# Tuning a minibinder against a Flavobacteriales heavy-metal-binding protein

One valine in the target does double duty: its backbone hydrogen-bonds to a binder strand while its side chain lies against a binder helix. It belongs to a heavy-metal-binding protein from Flavobacteriales, possibly represented here by a single domain. All structures and binding effects below are predictions rather than measurements, so they may be mistaken.

Target sequence: MILTTTNSVEDYKIIDYKGIVSGTAVNVQKMTMTFNMQKYYDGVSQSIAEVKEQALEQLRQNAEKIYANAVVGILVDIEVKSSEYLIAATVTGTAVSIVKR

Starting 83-residue minibinder: SELDRMVEIAARIARENGYDVTPGDIRVRDDPDLGRYDIAFFSEISVDVFKAIAIKLFDEFGGPIFIVNKPLDQAPVSSIRNQ

The predicted pose of the binder on its target:
């Protein structure tokens, strides 16, 4: 499965538009306060990466279920609300069938 | 059970926000390897509603809350639907 933010894949032709697919993930987790601010930021960065990865994985699975081999035009939106210990990701894209030119 | 109550709360919040969701659209797992609750929705819910659910469940159950979406209508179903 090819996932891309571009509207096309170079050297490939879109032969079928299968529909819009999406993925969403939300994590609410209180990060332990520490005197080491680098360790704190590392924990937040890991949580953002995981939420984004899980949203993209859900998008990929949804595209596979409708027999796509690529998702183009992917939009990634990440929200962080530290006061609520919240990280949220929403990803959307167009599931397509592509063949090499 | 605790997981059944989490499903009930999640479904109630989704319905209060105008979604046609039943407990059967939701799966909850206590993930001992990650030390969190993993929640999957088999219905398309806005991220704003997911945020409300996650905050409420965090407040009620104290554990880290991780929610993902799986749209129900993305998979092919029986041959009747493929006519």
């Amino acid at each position: 499965m090819i996932l891309t933010t571009t509207n096309s894949v170079e050297d490939y032709k879109i032969i079928d538009y299968k529909g819009i697919v999406s993925g969403t993930a939300v994590n609410v987790q209180k990060m332990t306060m520490t005197f080491n601010m680098q360790k704190y930021y590392d924990g937040v960065s890991q949580s953002i990466a995981e939420v984004k990865e899980q949203a993209l994985e859900q998008l990929r699975q949804n595209a596979e279920k409708i027999y796509a081999n690529a998702v183009v035009g992917i939009l990634v939106d990440i929200e962080v609300k530290s006061s609520e210990y919240l990280i949220a990701a929403t990803v959307t894209g167009t599931a397509v069938s592509i063949v090499k030119r | 059970s605790e997981l059944d109550r989490m499903v009930e709360i999640a479904a109630r919040i989704a319905r209060e926000n105008g979604y046609d969701v039943t407990p059967g659209d939701i799966r909850v797992r206590d993930d001992p390897d990650l030390g969190r609750y993993d929640i999957a929705f088999f219905s398309e819910i806005s991220v704003d509603v997911f945020k409300a659910i996650a905050i409420k469940l965090f407040d009620e159950f104290g554990g880290p809350i991780f929610i993902v979406n799986k749209p129900l209508d993305q998979a092919p179903v029986s041959s009747i639907r493929n006519q």

That valine is Val26. The binder's fourth strand pairs with the backbone of target Thr24, Val26 and Val28, while its second helix covers their side chains. Each round mutates the incumbent, the best design so far.

## Round 1: P64L

Binder Pro64, in the loop entering the fourth strand, rests against target Gln29. By the model's reckoning, P64L is a weaker binder than the incumbent, so it is dropped. The variant cannot be placed reliably on the target; perhaps proline's rigidity helps line up the strand.

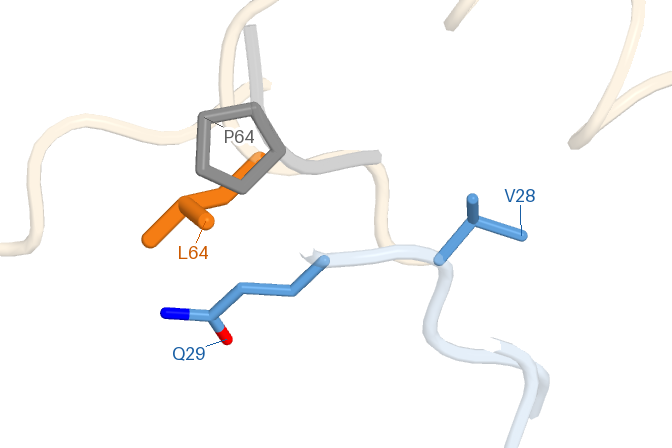
P64L near target Val28 and Gln29, with the old side chain gray, the new one orange and target residues blue. In every panel, a dashed line is a polar contact in that particular model; only those that persist from model to model count as bonds in the text.

## Round 2: K51W

Lys51, on the binder's second helix, lies across target Val26, Leu86 and Ala88 and forms a salt bridge with Glu79. In simulations of the complex, K51W is predicted to bind less favorably than the incumbent, and lysine stays. No dependable binding geometry emerges. Tryptophan gives up the charge pair and may be too broad for the space.

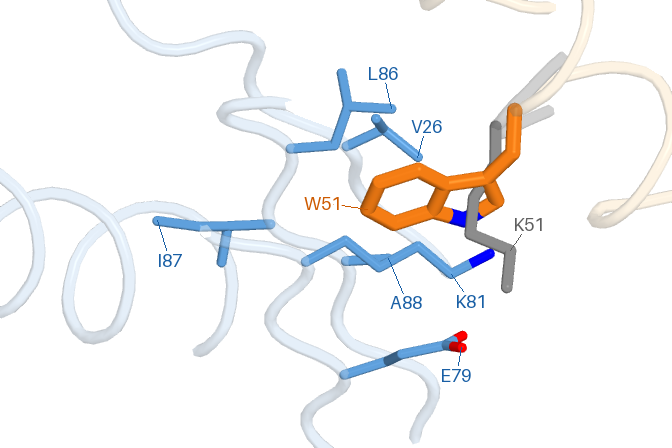
K51W among target Val26, Glu79, Leu86 and Ala88.

## Round 3: I67W

Ile67, in the binder's fourth strand, makes a backbone hydrogen bond with target Val26. In terms of predicted binding, I67W makes the binder inferior to the incumbent, which stands. The new contacts are uncertain, but a large ring replacing a compact, strand-favoring side chain could disturb the pairing.

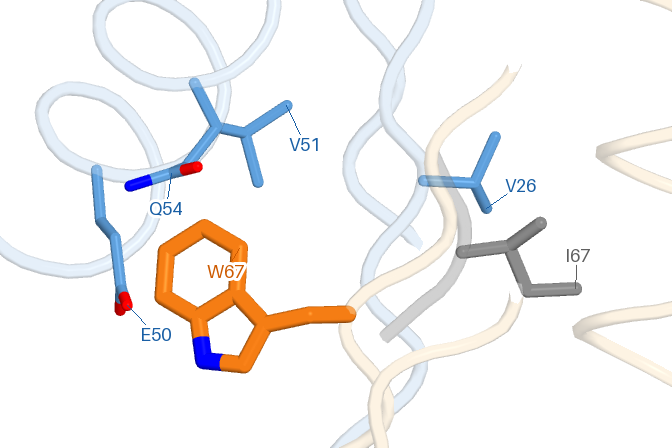
I67W near target Val26, Glu50, Val51 and Gln54.

## Round 4: F50I/N69Q

Phe50, on the binder's second helix, covers target Thr24 and Val26, while its fourth-strand Asn69 pairs with the Thr24 backbone. Engineered into the incumbent, F50I/N69Q is predicted to tighten binding greatly, and both mutations carry forward.

Binder Ile50 touches only target Val26, and Gln69 keeps the backbone bond. The smaller isoleucine may let the helix settle more comfortably, but these contacts neither explain the large gain nor show which mutation supplies it.

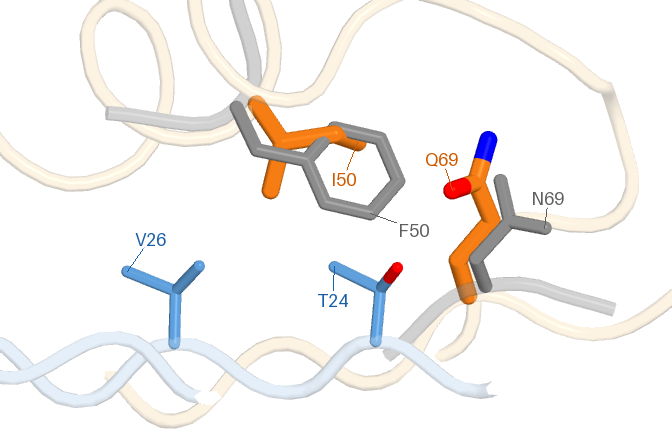
F50I/N69Q beside target Thr24 and Val26.

## Round 5: A54L/P71S

Binder Ala54, in the second helix, meets target Val28, and binder Pro71, in a loop, touches target Asn62. The model rates A54L/P71S a far weaker binder, and neither mutation is kept. With no trustworthy placement, crowding by leucine and loosening of the loop are both possible causes.

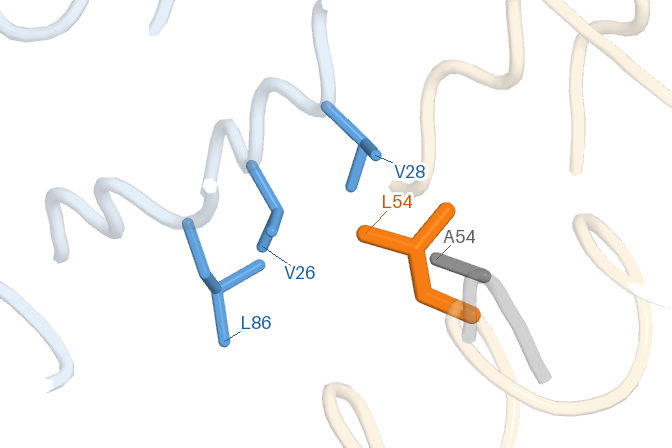
A54L facing target Val26, Val28 and Leu86.

## Round 6: I55T

Ile55, on the binder's second helix, leans on target Glu84 and Leu86. In simulations, I55T is predicted to bind about as favorably as the incumbent, which keeps its place. Threonine only grazes those two residues and target Val28, suggesting that close packing here is not essential.

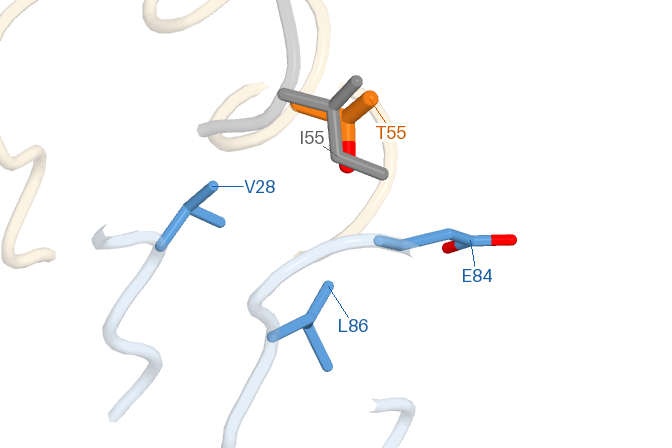
I55T near target Val28, Glu84 and Leu86.

## Round 7: P32K/L34K

Binder loop residues Pro32 and Leu34 have no lasting contact with the target. P32K/L34K is expected to make the binder superior, and this variant becomes the incumbent.

Binder Lys34 forms a salt bridge with target Glu50, also the partner of binder Arg36. Lys32 finds no steady partner, and binder Val68 loses contact with target Gln58. The added charge pair plausibly explains the gain, although neither lysine is tested alone.

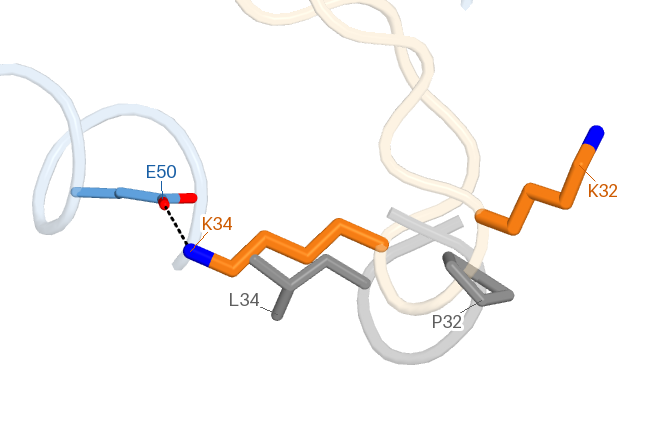
P32K/L34K with target Glu50.

## Round 8: S43T

Ser43, in the binder's third strand, has no consistent target partner. Introduced into the incumbent, S43T roughly preserves predicted binding and is not adopted. Threonine makes no steady contact either. Elsewhere, binder Val68 regains target Gln58, while binder Lys51 comes near the like-charged target Lys81, effects that might cancel.

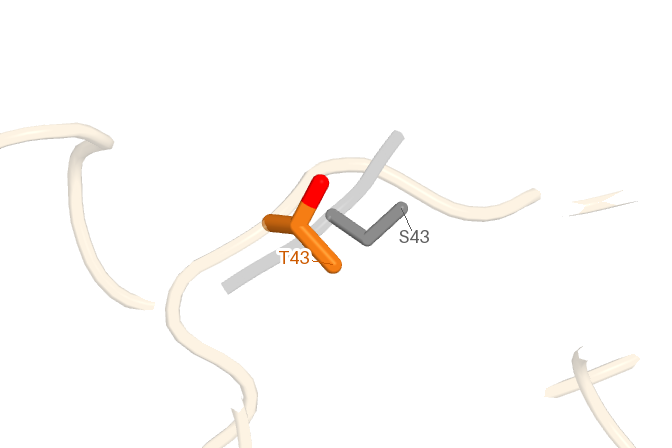
S43T, with no target residue close enough to draw.

## Round 9: A54L

Binder Ala54, whose methyl group meets target Val28, now changes alone. By the model's reckoning, A54L is a far weaker binder, so alanine remains. Again the complex has no reliable arrangement. Leucine therefore does damage without P71S, probably because the helix sits too close to the target to accommodate it.

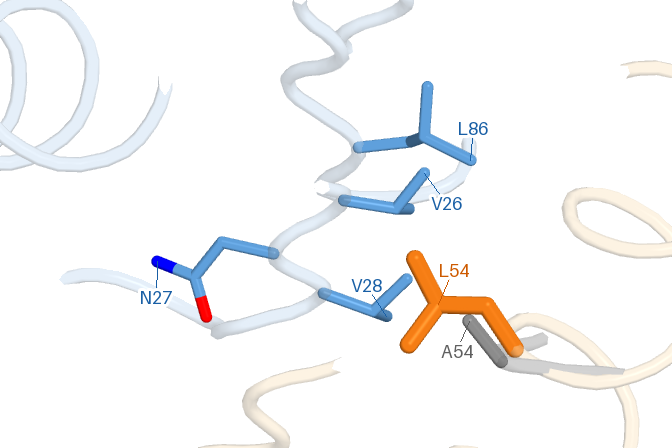
A54L beside target Val26, Asn27, Val28 and Leu86.

## Round 10: I45V

Ile45, in the binder's third strand, makes no sustained target contact. In simulations, I45V is predicted to bind more favorably than the incumbent, and it carries forward. Valine also stays off the interface, but binder Gln69 now nestles against target Thr24. Removing one carbon may subtly adjust the binder's own packing, so the benefit looks indirect.

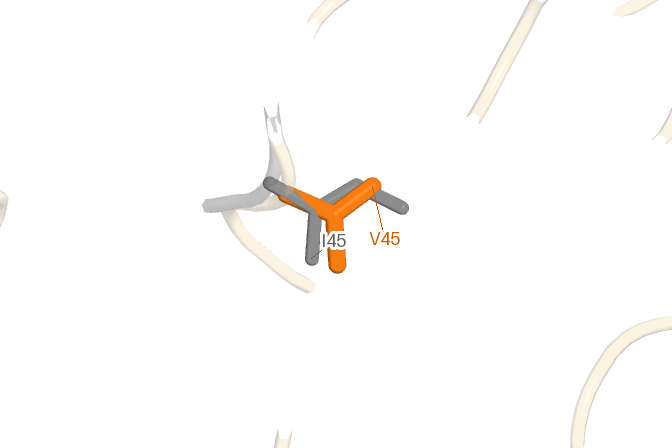
I45V, with no target residue within drawing range.

## Round 11: I55V/Q69E

Binder Ile55 touches target Glu84 and Leu86. Binder Gln69 lies against target Thr24, making a second hydrogen bond alongside the backbone one. For binding, I55V/Q69E is expected to be inferior to the incumbent, and it is discarded.

Val55 loses target Leu86, and Glu69 retains only the backbone bond. Since threonine is tolerated at binder position 55, Q69E is the likelier cause, though this round cannot separate them.

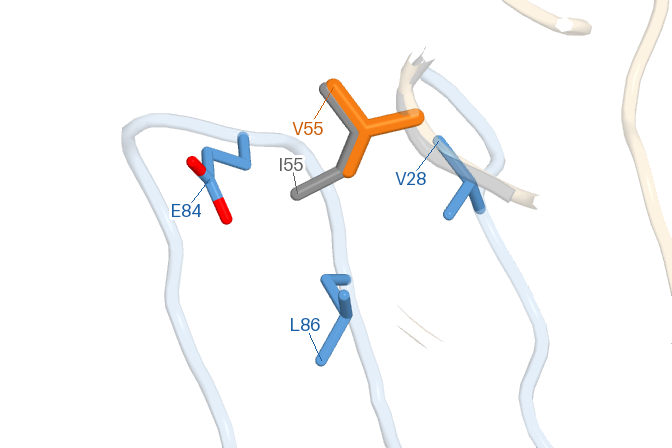
I55V near target Val28, Glu84 and Leu86.

## Round 12: I67E

Binder Ile67 still pairs with the backbone of target Val26. Built into the incumbent, I67E is predicted to loosen binding sharply and is rejected. The model cannot settle on a placement. Glutamate may bury an unpaired charge, and the losses with both it and tryptophan suggest a need for a compact hydrophobic side chain, even where the target contact runs through the backbone.

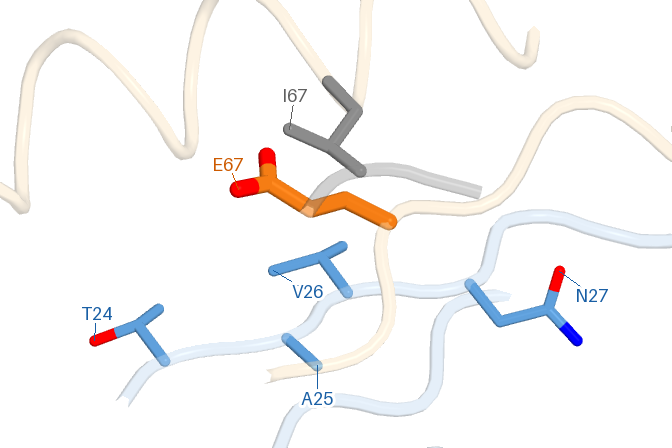
I67E alongside target Thr24, Ala25, Val26 and Asn27.

## Round 13: K51R/V68L

Binder Lys51 contacts target Val26 and Leu86 and pairs with Glu79; binder Val68, in the fourth strand, touches target Gln54 and Gln58. The model judges K51R/V68L a far weaker binder, leaving the incumbent unchanged.

New contacts cannot be assigned with confidence. Arginine keeps the charge but has a wider tip, and leucine favors strands less than valine does. Either could be responsible.

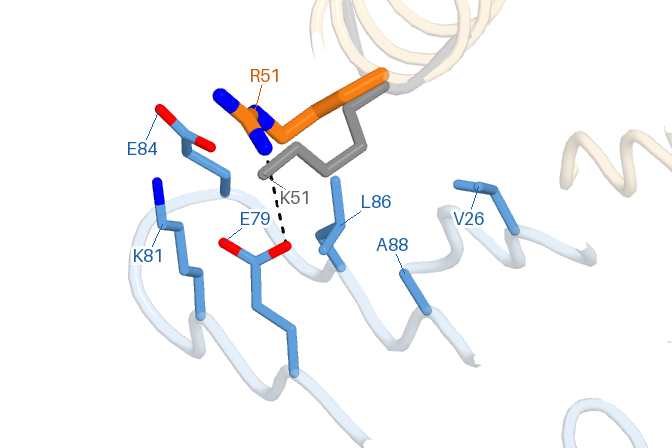
K51R among target Val26, Glu79, Lys81 and Leu86.

## Round 14: Q69N

This mutation restores the starting residue at binder position 69, where glutamine both hydrogen-bonds to and presses against target Thr24. In simulations, Q69N is predicted to bind less favorably than the incumbent, so glutamine stays.

Asparagine keeps only the backbone bond, although binder Val68 gains contact with target Ala25. This isolates a benefit from glutamine, probably its combination of reach and an amide group: asparagine is shorter, and glutamate lacks the amide.

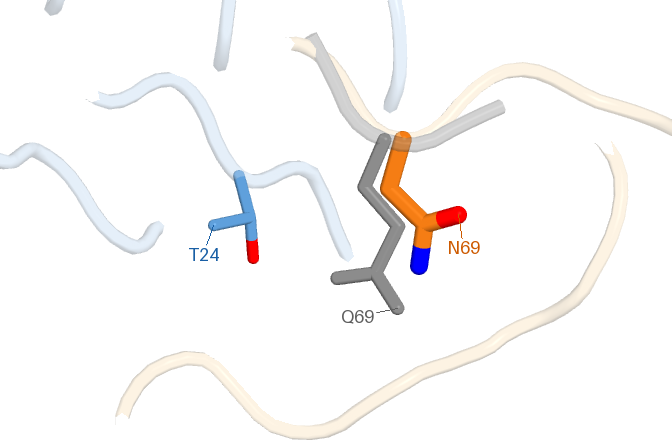
Q69N beside target Thr24.

## Round 15: K51R/F66R

Binder Lys51 reaches across target Val26 and Leu86 to Glu79. Phe66, on the binder's fourth strand, spans Ala25 and Asn27 of the target's strand and Glu50, Val51 and Gln54 of its helix. K51R/F66R is expected to make the binder far inferior and is set aside.

The bound arrangement is uncertain. Losing the broad aromatic contact could be costly, but K51R appears in both this round and round 13, so it may contribute too.

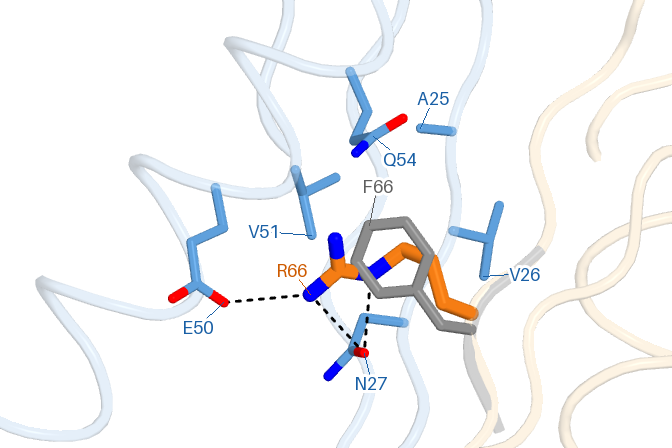
F66R among target Ala25, Asn27, Glu50, Val51 and Gln54.

## Round 16: F58V/I65K

Phe58, on the binder's second helix, bridges target Val28 and Tyr85, while its fourth-strand Ile65 pairs with the Val28 backbone. Engineered into the incumbent, F58V/I65K greatly loosens computed binding and is not kept.

Both positions retain their contacts with target Val28, but binder Val58 misses target Tyr85, and binder Gln69 loses its packing and extra hydrogen bond with target Thr24. That distant change suggests a shift along the interface, which either mutation might cause.

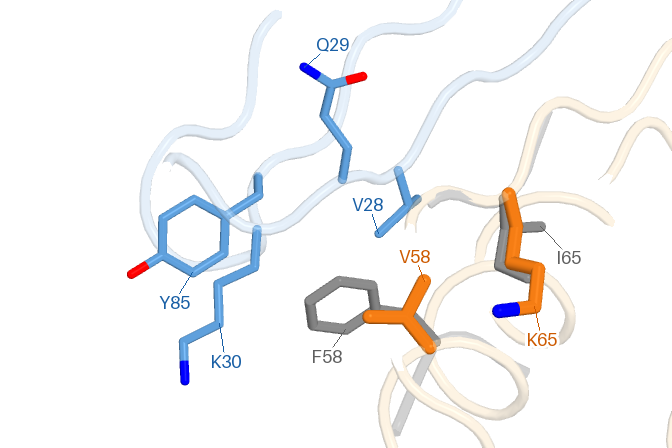
F58V/I65K near target Val28, Gln29, Lys30 and Tyr85.

## The resulting design: P32K/L34K/I45V/F50I/N69Q

The best design is the one from round 10. It is predicted to bind far better than the start, with a confidently modelled interface.

Final sequence: SELDRMVEIAARIARENGYDVTPGDIRVRDDKDKGRYDIAFFSEVSVDVIKAIAIKLFDEFGGPIFIVQKPLDQAPVSSIRNQ

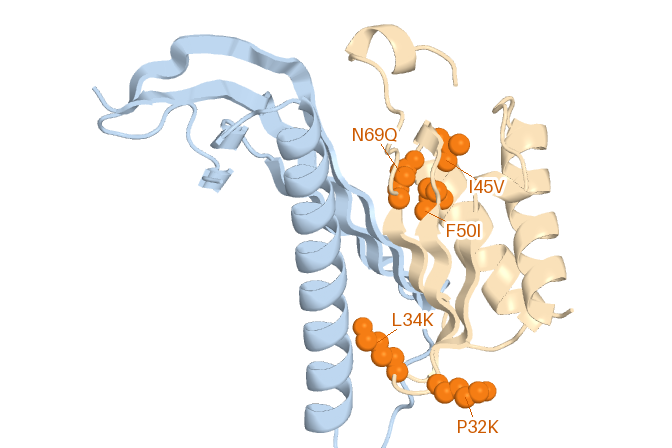
The final complex, with the target pale blue, the binder pale orange and side chains that differ from the start as orange spheres.

## What this target wants

The predictions favor a binder strand paired with target Val28, Val26 and Thr24 through Ile65, Ile67 and Gln69. Binder position 67 suits a compact hydrophobic residue, position 69 a long, neutral amide, and the entry at 64 a proline. Binder Phe66 and Val68 extend the packing to the target's helix.

On the binder's helix, the favored pattern is a tiny Ala54 against target Val28 and a slender, positive Lys51 reaching target Glu79. Hydrophobic Ile50 and aromatic Phe58 cover target Val26 and Tyr85 respectively, while position 55 tolerates threonine. Binder Lys34 and Arg36 offer positive charge to target Glu50, and Val45 appears to help from outside the interface.

The predictions argue against tryptophan at binder position 51, leucine at 54 or 64, and tryptophan, glutamate or similar departures at 67. Replacing binder Phe58, Ile65, Phe66 or Val68 also looks risky, though that evidence comes only from paired mutations.